Minibinder mutants against a bacterial acyl carrier protein

Target, acyl carrier protein: MFEKICDMLVQQLDVNPDTITMDTNIVDDLGADSLDVVELIMALEDEYGVMITDEQATELTTVGAIARFLEAQGK

Starting minibinder, 93 residues: SDEEEEARITAGLSPRQQRARRLLLVFINHYGREILEMDDDEDPSLALRQFADALDLYLEFLEKHNLPIARSNARSISKYYEAYERRARAAAQ

Folding the sequences together gives this model.
């Protein structure tokens, strides 16, 4: 799951995948703005066929948080 | 009602556009509440930047799609923006 999330981040944000870890913060460490985060959330919903609630959206701040969320959804 | 106004405002948007609009409002509310709830001795710089960024993107979205702001959203944003300005002014001093 981690590698798939890294691939998505590279595609969406044009970042260096070698610097990404489970603790990487999407906003603070990768410099994503609010539009980048919105597009990332919608890309996750589309790719994995999940629905992210409003509360969950504000909690998906690190690569690890995203991975754990998707694993909890059975992905 | 707020629900009827919301439905009217968003009727011309695709499902993806409606989702994007809702998420921008989610982040405005999230960062706005953070600004309201922060202790006065906390450094507000990150929360202020995040709120302003989300608000700017939301206003750009409304302009791009020629949408009015719903009254319930306007009330919330006004409250958050007053707190934003108060903290930004205090931080500049």
């Amino acid at each position: 799951m981690f590698e798939k999330i890294c691939d998505m981040l590279v595609q969406q944000l044009d970042v260096n995948p070698d610097t990404i870890t489970m603790d990487t913060n999407i906003v603070d460490d990768l410099g994503a703005d609010s539009l980048d985060v919105v597009e990332l959330i919608m890309a996750l919903e589309d790719e994995y066929g999940v629905m992210i609630t409003d509360e969950q959206a504000t909690e998906l701040t690190t690569v690890g948080a995203i991975a754990r969320f998707l694993e909890a959804q059975g992905k | 009602s707020d629900e009827e106004e919301e439905a009217r405002i968003t009727a011309g948007l695709s499902p993806r556009q409606q989702r994007a609009r809702r998420l921008l409002l989610v982040f405005i509310n999230h960062y706005g509440r953070e600004i309201l709830e922060m202790d006065d001795d906390e450094d507000p710089s990150l929360a202020l930047r995040q709120f302003a960024d989300a608000l700017d993107l939301y206003l750009e979205f409304l302009e791009k799609h020629n949408l009015p702001i719903a009254r319930s959203n306007a009330r919330s944003i006004s409250k958050y923006y007053e707190a934003y300005e108060r903290r930004a002014r205090a931080a500049a001093q």

The target site combines a hydrophobic patch (L35, V37, V38, I41, M42) with acidic residues (D33, E45, D46, D54). Binder helix 2 lies across much of this surface, while helix 3 meets the target around loop residue D33 and the adjoining S34 and L35. All structures and binding changes here are computational predictions, unconfirmed by measurement. Each mutation is made in the binder, on the best design so far.

Would the D53S mutant be predicted to bind better or worse than the starting design?

Result: Better, and D53S is carried forward. On helix 3, D53 hydrogen-bonds to target S34 but sits near the negative charge of target D33. Serine only grazes these two residues, so the gain probably comes from relieving charge repulsion.

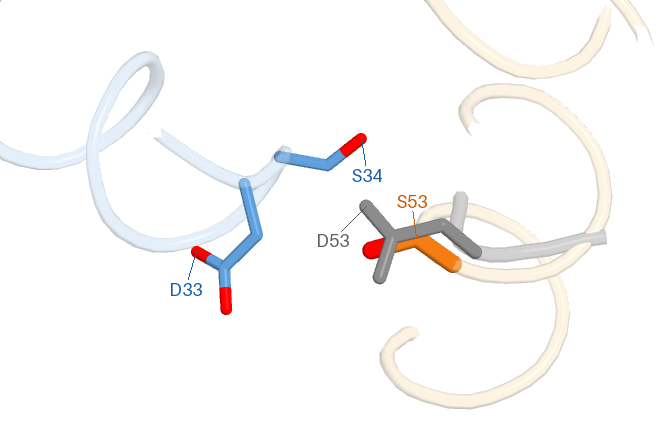
D53S beside target D33 and S34, with the old side chain gray, the new one orange and target residues blue. Throughout, dashed lines are the polar contacts of just the one model drawn; only those that persist from model to model count as bonds in the text.

What verdict describes the predicted binding consequence of L23I?

Result: Decline. L23, on helix 2, rests against target V38, I41 and M42. The isoleucine mutant cannot be placed reliably on the target. Branching nearer the backbone may fit this patch less well, and leucine stays.

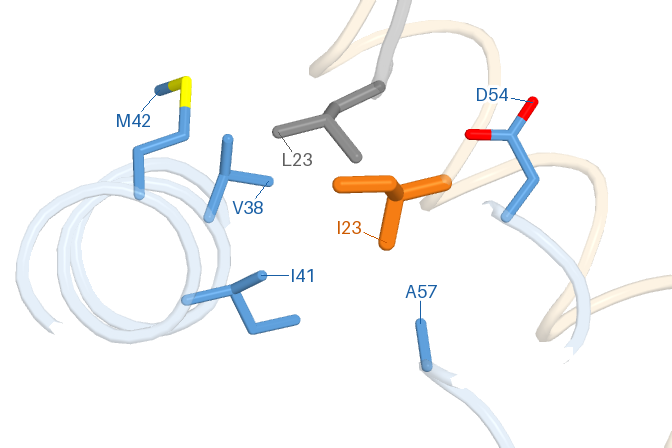
L23I with target V38, I41, M42, D54 and A57.

Is any binding benefit expected from V26K?

Result: None; it is a large predicted liability. V26, on helix 2, lies against target D54. Lysine could in principle pair with that acid, but the model yields no dependable arrangement of the complex.

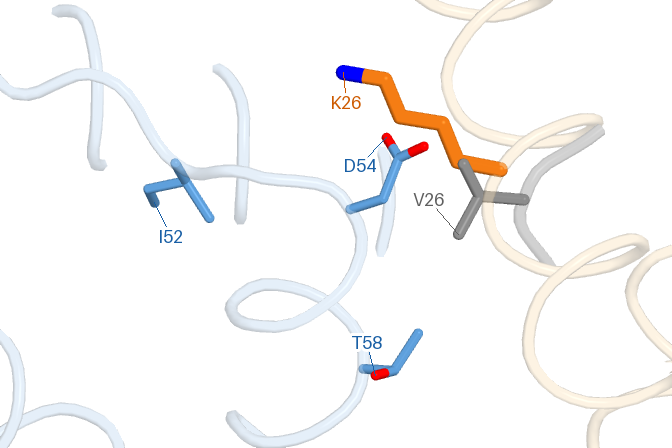
V26K with target I52, D54 and T58.

Would V26E be predicted to bind better or worse than the best design so far?

Result: Far worse. Glutamate replaces the valine touching target D54 and could be repelled by it. The mutant's placement is uncertain, however, and charge alone cannot explain why lysine also fares badly.

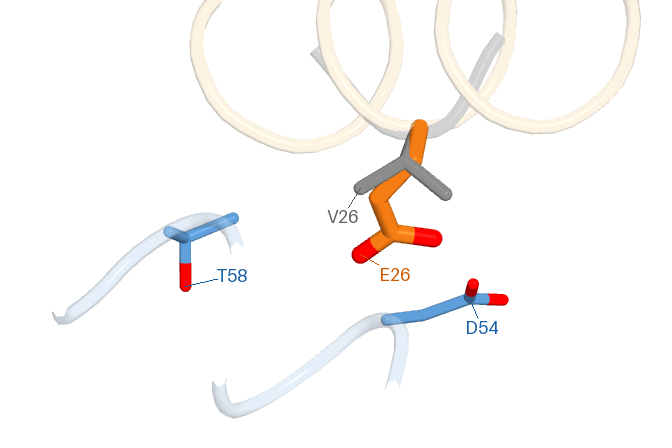
V26E laid onto the earlier design's pose, with target D54 and T58.

What does V26W do to modelled binding?

Result: Decline, and a steep one. Tryptophan may be too bulky for the space valine occupies beside target D54, though there is no trustworthy structure to confirm it.

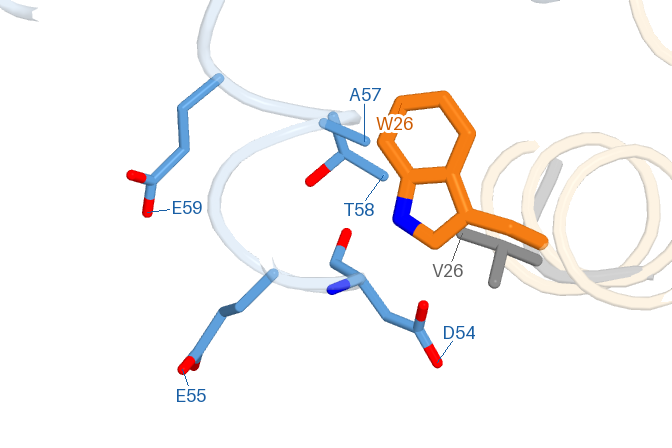
V26W laid onto the earlier design's pose, with target D54, E55, A57, T58 and E59.

Does V26Y offer any predicted binding benefit?

Result: No, it is another severe liability, again without a reliable binding geometry. All four replacements are larger than valine, which suggests limited room against target D54 whatever the chemistry. V26 stays.

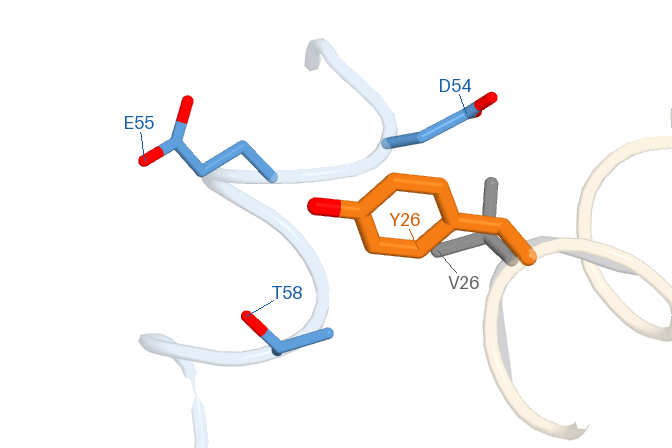
V26Y with target D54, E55 and T58.

Is L57Y expected to bind better or worse than the best design so far?

Result: Far better, and L57Y joins D53S. On helix 3, leucine contacts target S34 and L35. Tyrosine keeps the L35 contact, leans against target D33 and hydrogen-bonds to it. Nearby, binder L46 now reaches target V27, while binder Q50 meets target D33 and hydrogen-bonds to S34. This fuller engagement of helix 3 seems to outweigh a lost salt bridge between binder R19 and target D54.

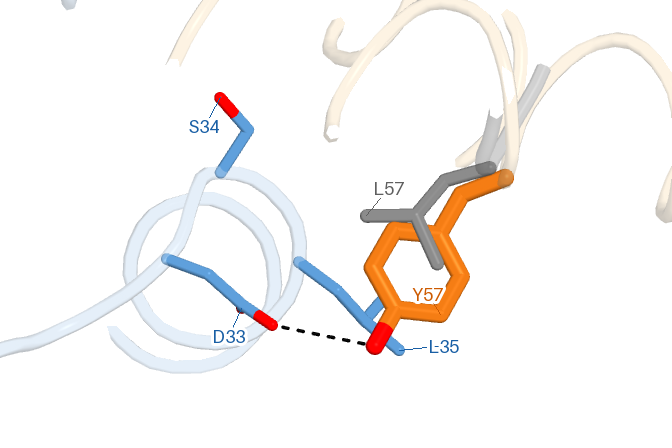
L57Y with target D33, S34 and L35.

Which word sums up the predicted effect of L23K on binding?

Result: Decline. Lysine retains contact with target V38 and I41, adding a salt bridge to E45 and a hydrogen bond to the I52 backbone, but it gives up M42. Binder R19 loses its own bond to that backbone, and binder A20 and L24 part from target M42 and V38, respectively. The new polar contacts apparently cannot repay the lost hydrophobic packing, so L23 remains.

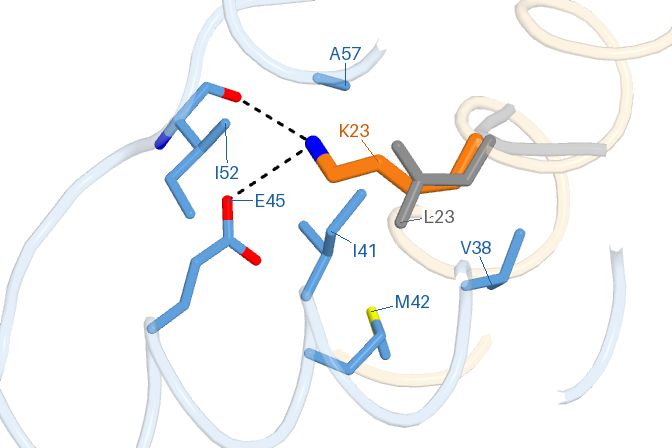
L23K with target V38, I41, M42, E45 and I52.

Is there any computed binding benefit from Y57M?

Result: None; the cost is large, and Y57 is kept. Methionine still touches target L35 but loses both the packing and the hydrogen bond with target D33. Binder Q50 loses a hydrogen bond to target S34, and binder F27 leaves target A57, although binder R19 regains its bridge to target D54. Like leucine before it, methionine suggests that hydrophobicity alone falls short here.

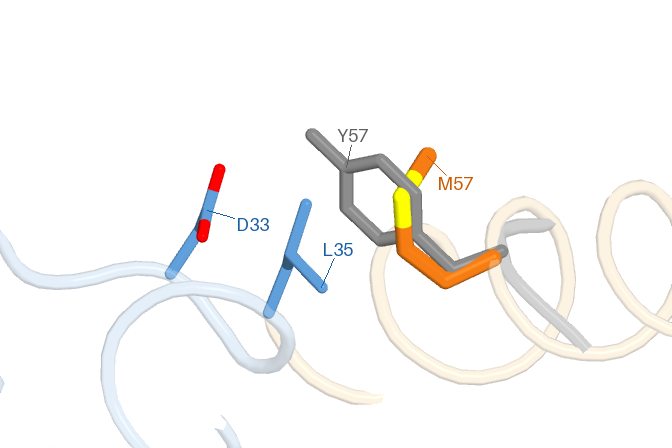
Y57M with target D33 and L35.

Would R19M bind better or worse than the best design so far in the model?

Result: Neither; about the same, so R19 stays. This helix 2 arginine touches target M42, forms a salt bridge with E45 and hydrogen-bonds to the I52 backbone. Methionine instead lies against target I41, M42 and E45, while binder L23 loses its M42 contact. Added packing may roughly offset the lost polar bonds.

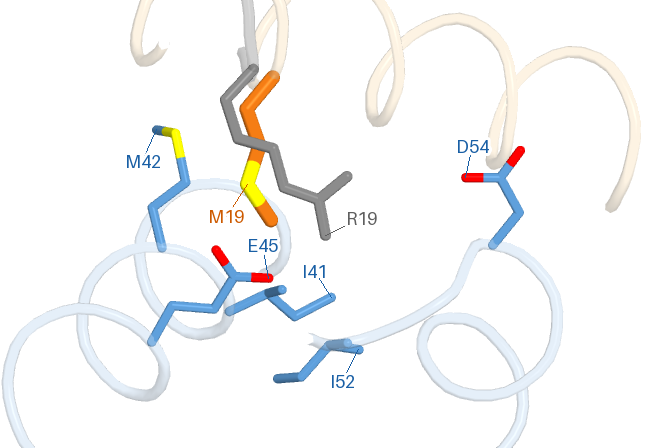
R19M with target I41, M42, E45, I52 and D54.

What verdict captures the expected binding consequence of A54L?

Result: Decline, by a wide margin. Binder A54, on helix 3, only brushes target S34. Leucine makes fuller contact, and binder Q50 gains a bond to the S34 backbone. However, binder R22 loses its salt bridge to target D54, and binder L24 and Q50 lose contact with target V38 and V27, respectively. The larger side chain may wedge the partners out of alignment. Alanine is retained.

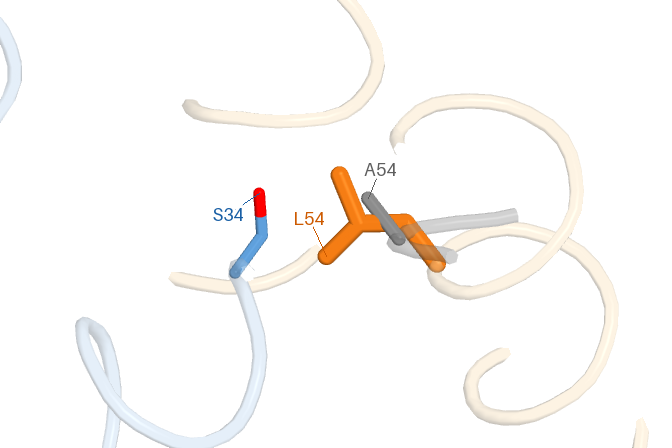
A54L with target S34.

Is any binding benefit predicted from the reversal S53D?

Result: No, it is a liability, and S53 stays. In the best design so far, serine hydrogen-bonds to the backbone of target S34. Aspartate scarcely reaches target D33 or S34, and binder Q50 loses its D33 contact and a hydrogen bond to S34. This fits the inference that an acid is unwelcome near target D33.

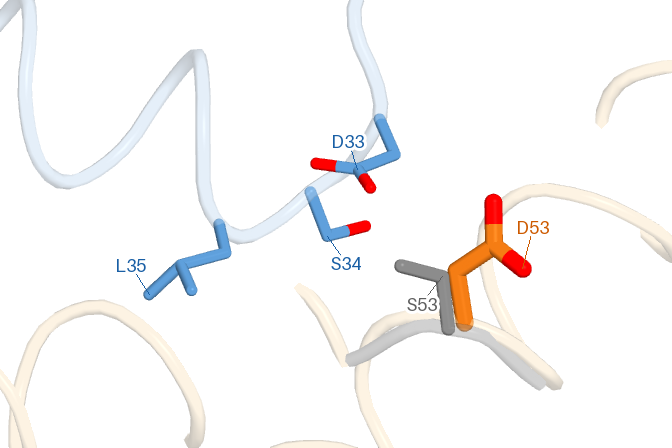
S53D with target D33, S34 and L35.

Would A20K be expected to bind better or worse than the best design so far?

Result: Better, and A20K is carried forward with D53S+L57Y. Both alanine and lysine at this helix 2 position touch target M42, and no new salt bridge appears, so the contacts do not explain the gain. General attraction to the acidic surface is one possibility.

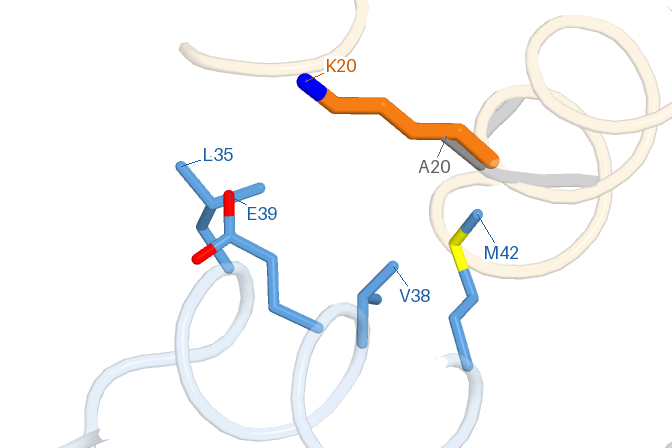
A20K with target L35, V38, E39 and M42.

How does predicted binding respond to Q50Y?

Result: Decline, and a sharp one. Q50, on helix 3, rests on target V27 and D33 and hydrogen-bonds to target S34 through both backbone and side chain. Tyrosine preserves the packing and backbone bond but trades the side-chain bond for one to the backbone of target A32. That trade, or the ring's bulk, may be responsible. Q50 stays.

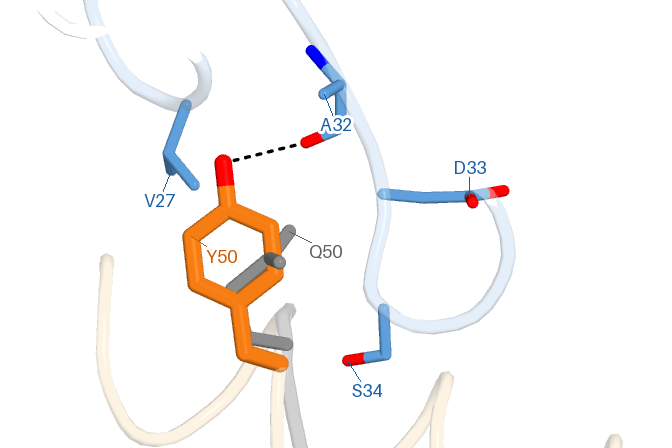
Q50Y with target V27, A32, D33 and S34.

Does R19L bring any modelled binding benefit?

Result: No benefit, no harm, and R19 remains. Leucine contacts target M42 and E45 but lacks arginine's salt bridges to E45 and D54 and its bond to the I52 backbone. Binder R22 takes over that backbone bond, perhaps cushioning the change, while binder L23 loses target M42. As with methionine, a hydrophobic side chain appears adequate.

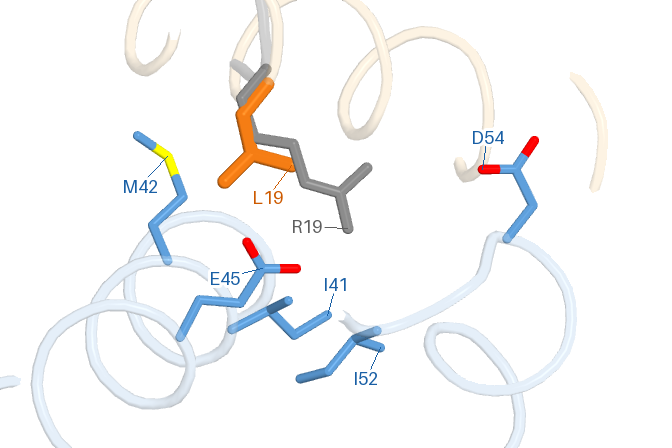
R19L with target I41, M42, E45, I52 and D54.

Is Q50T predicted to bind better or worse than the best design so far?

Result: Worse, so glutamine is kept. Threonine's backbone still bonds to target S34, but the side-chain bond and the packing against target V27 and D33 disappear. It is probably too short. Both replacements lose the side-chain bond to S34, suggesting that this bond matters.

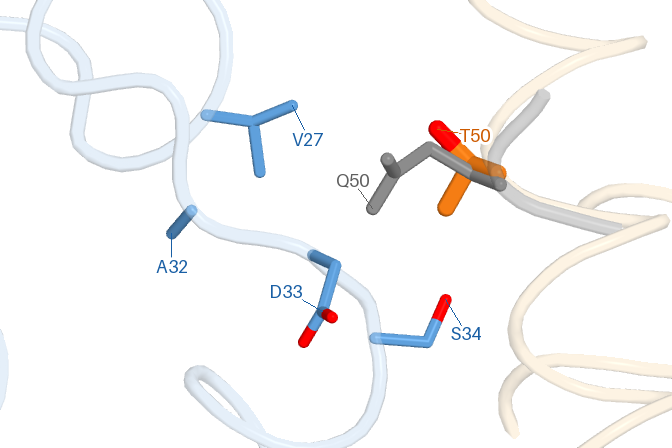
Q50T with target V27, A32, D33 and S34.

The best design overall is A20K+D53S+L57Y. It is predicted to bind far better than the start, and its interface is modelled with confidence.

Final sequence: SDEEEEARITAGLSPRQQRKRRLLLVFINHYGREILEMDDDEDPSLALRQFASALDYYLEFLEKHNLPIARSNARSISKYYEAYERRARAAAQ

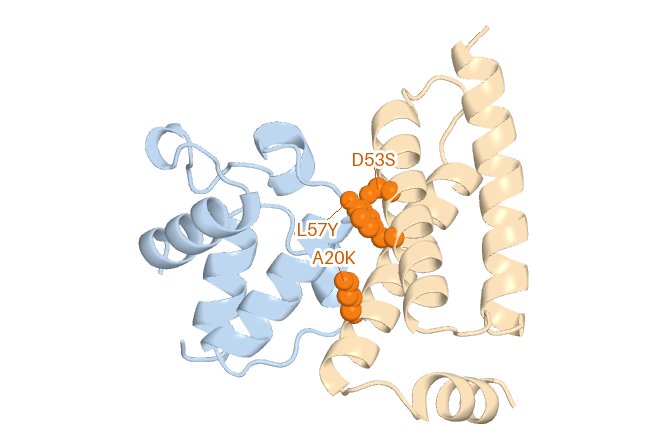
The whole final complex, with the target pale blue, the binder pale orange and the side chains of A20K+D53S+L57Y as orange spheres.

On binder helix 2, the predictions favor a hydrophobic center bordered by positive charge. Leucine suits position 23, against target V38, I41 and M42, compact valine suits 26, and lysine improves on alanine at 20. Position 19 accepts arginine, methionine or leucine. Binder L24, F27 and H30 add packing, and R16 and R22 pair with target acids, though no mutant tests these five.

On binder helix 3, the predictions favor neutral hydrogen-bonding side chains around target D33 and S34: glutamine at 50, serine at 53 and especially tyrosine at 57, with small alanine at 54. They argue against an acid at 53, extra bulk at 26 or 54, isoleucine or lysine at 23, tyrosine or threonine at 50, and a purely hydrophobic side chain at 57.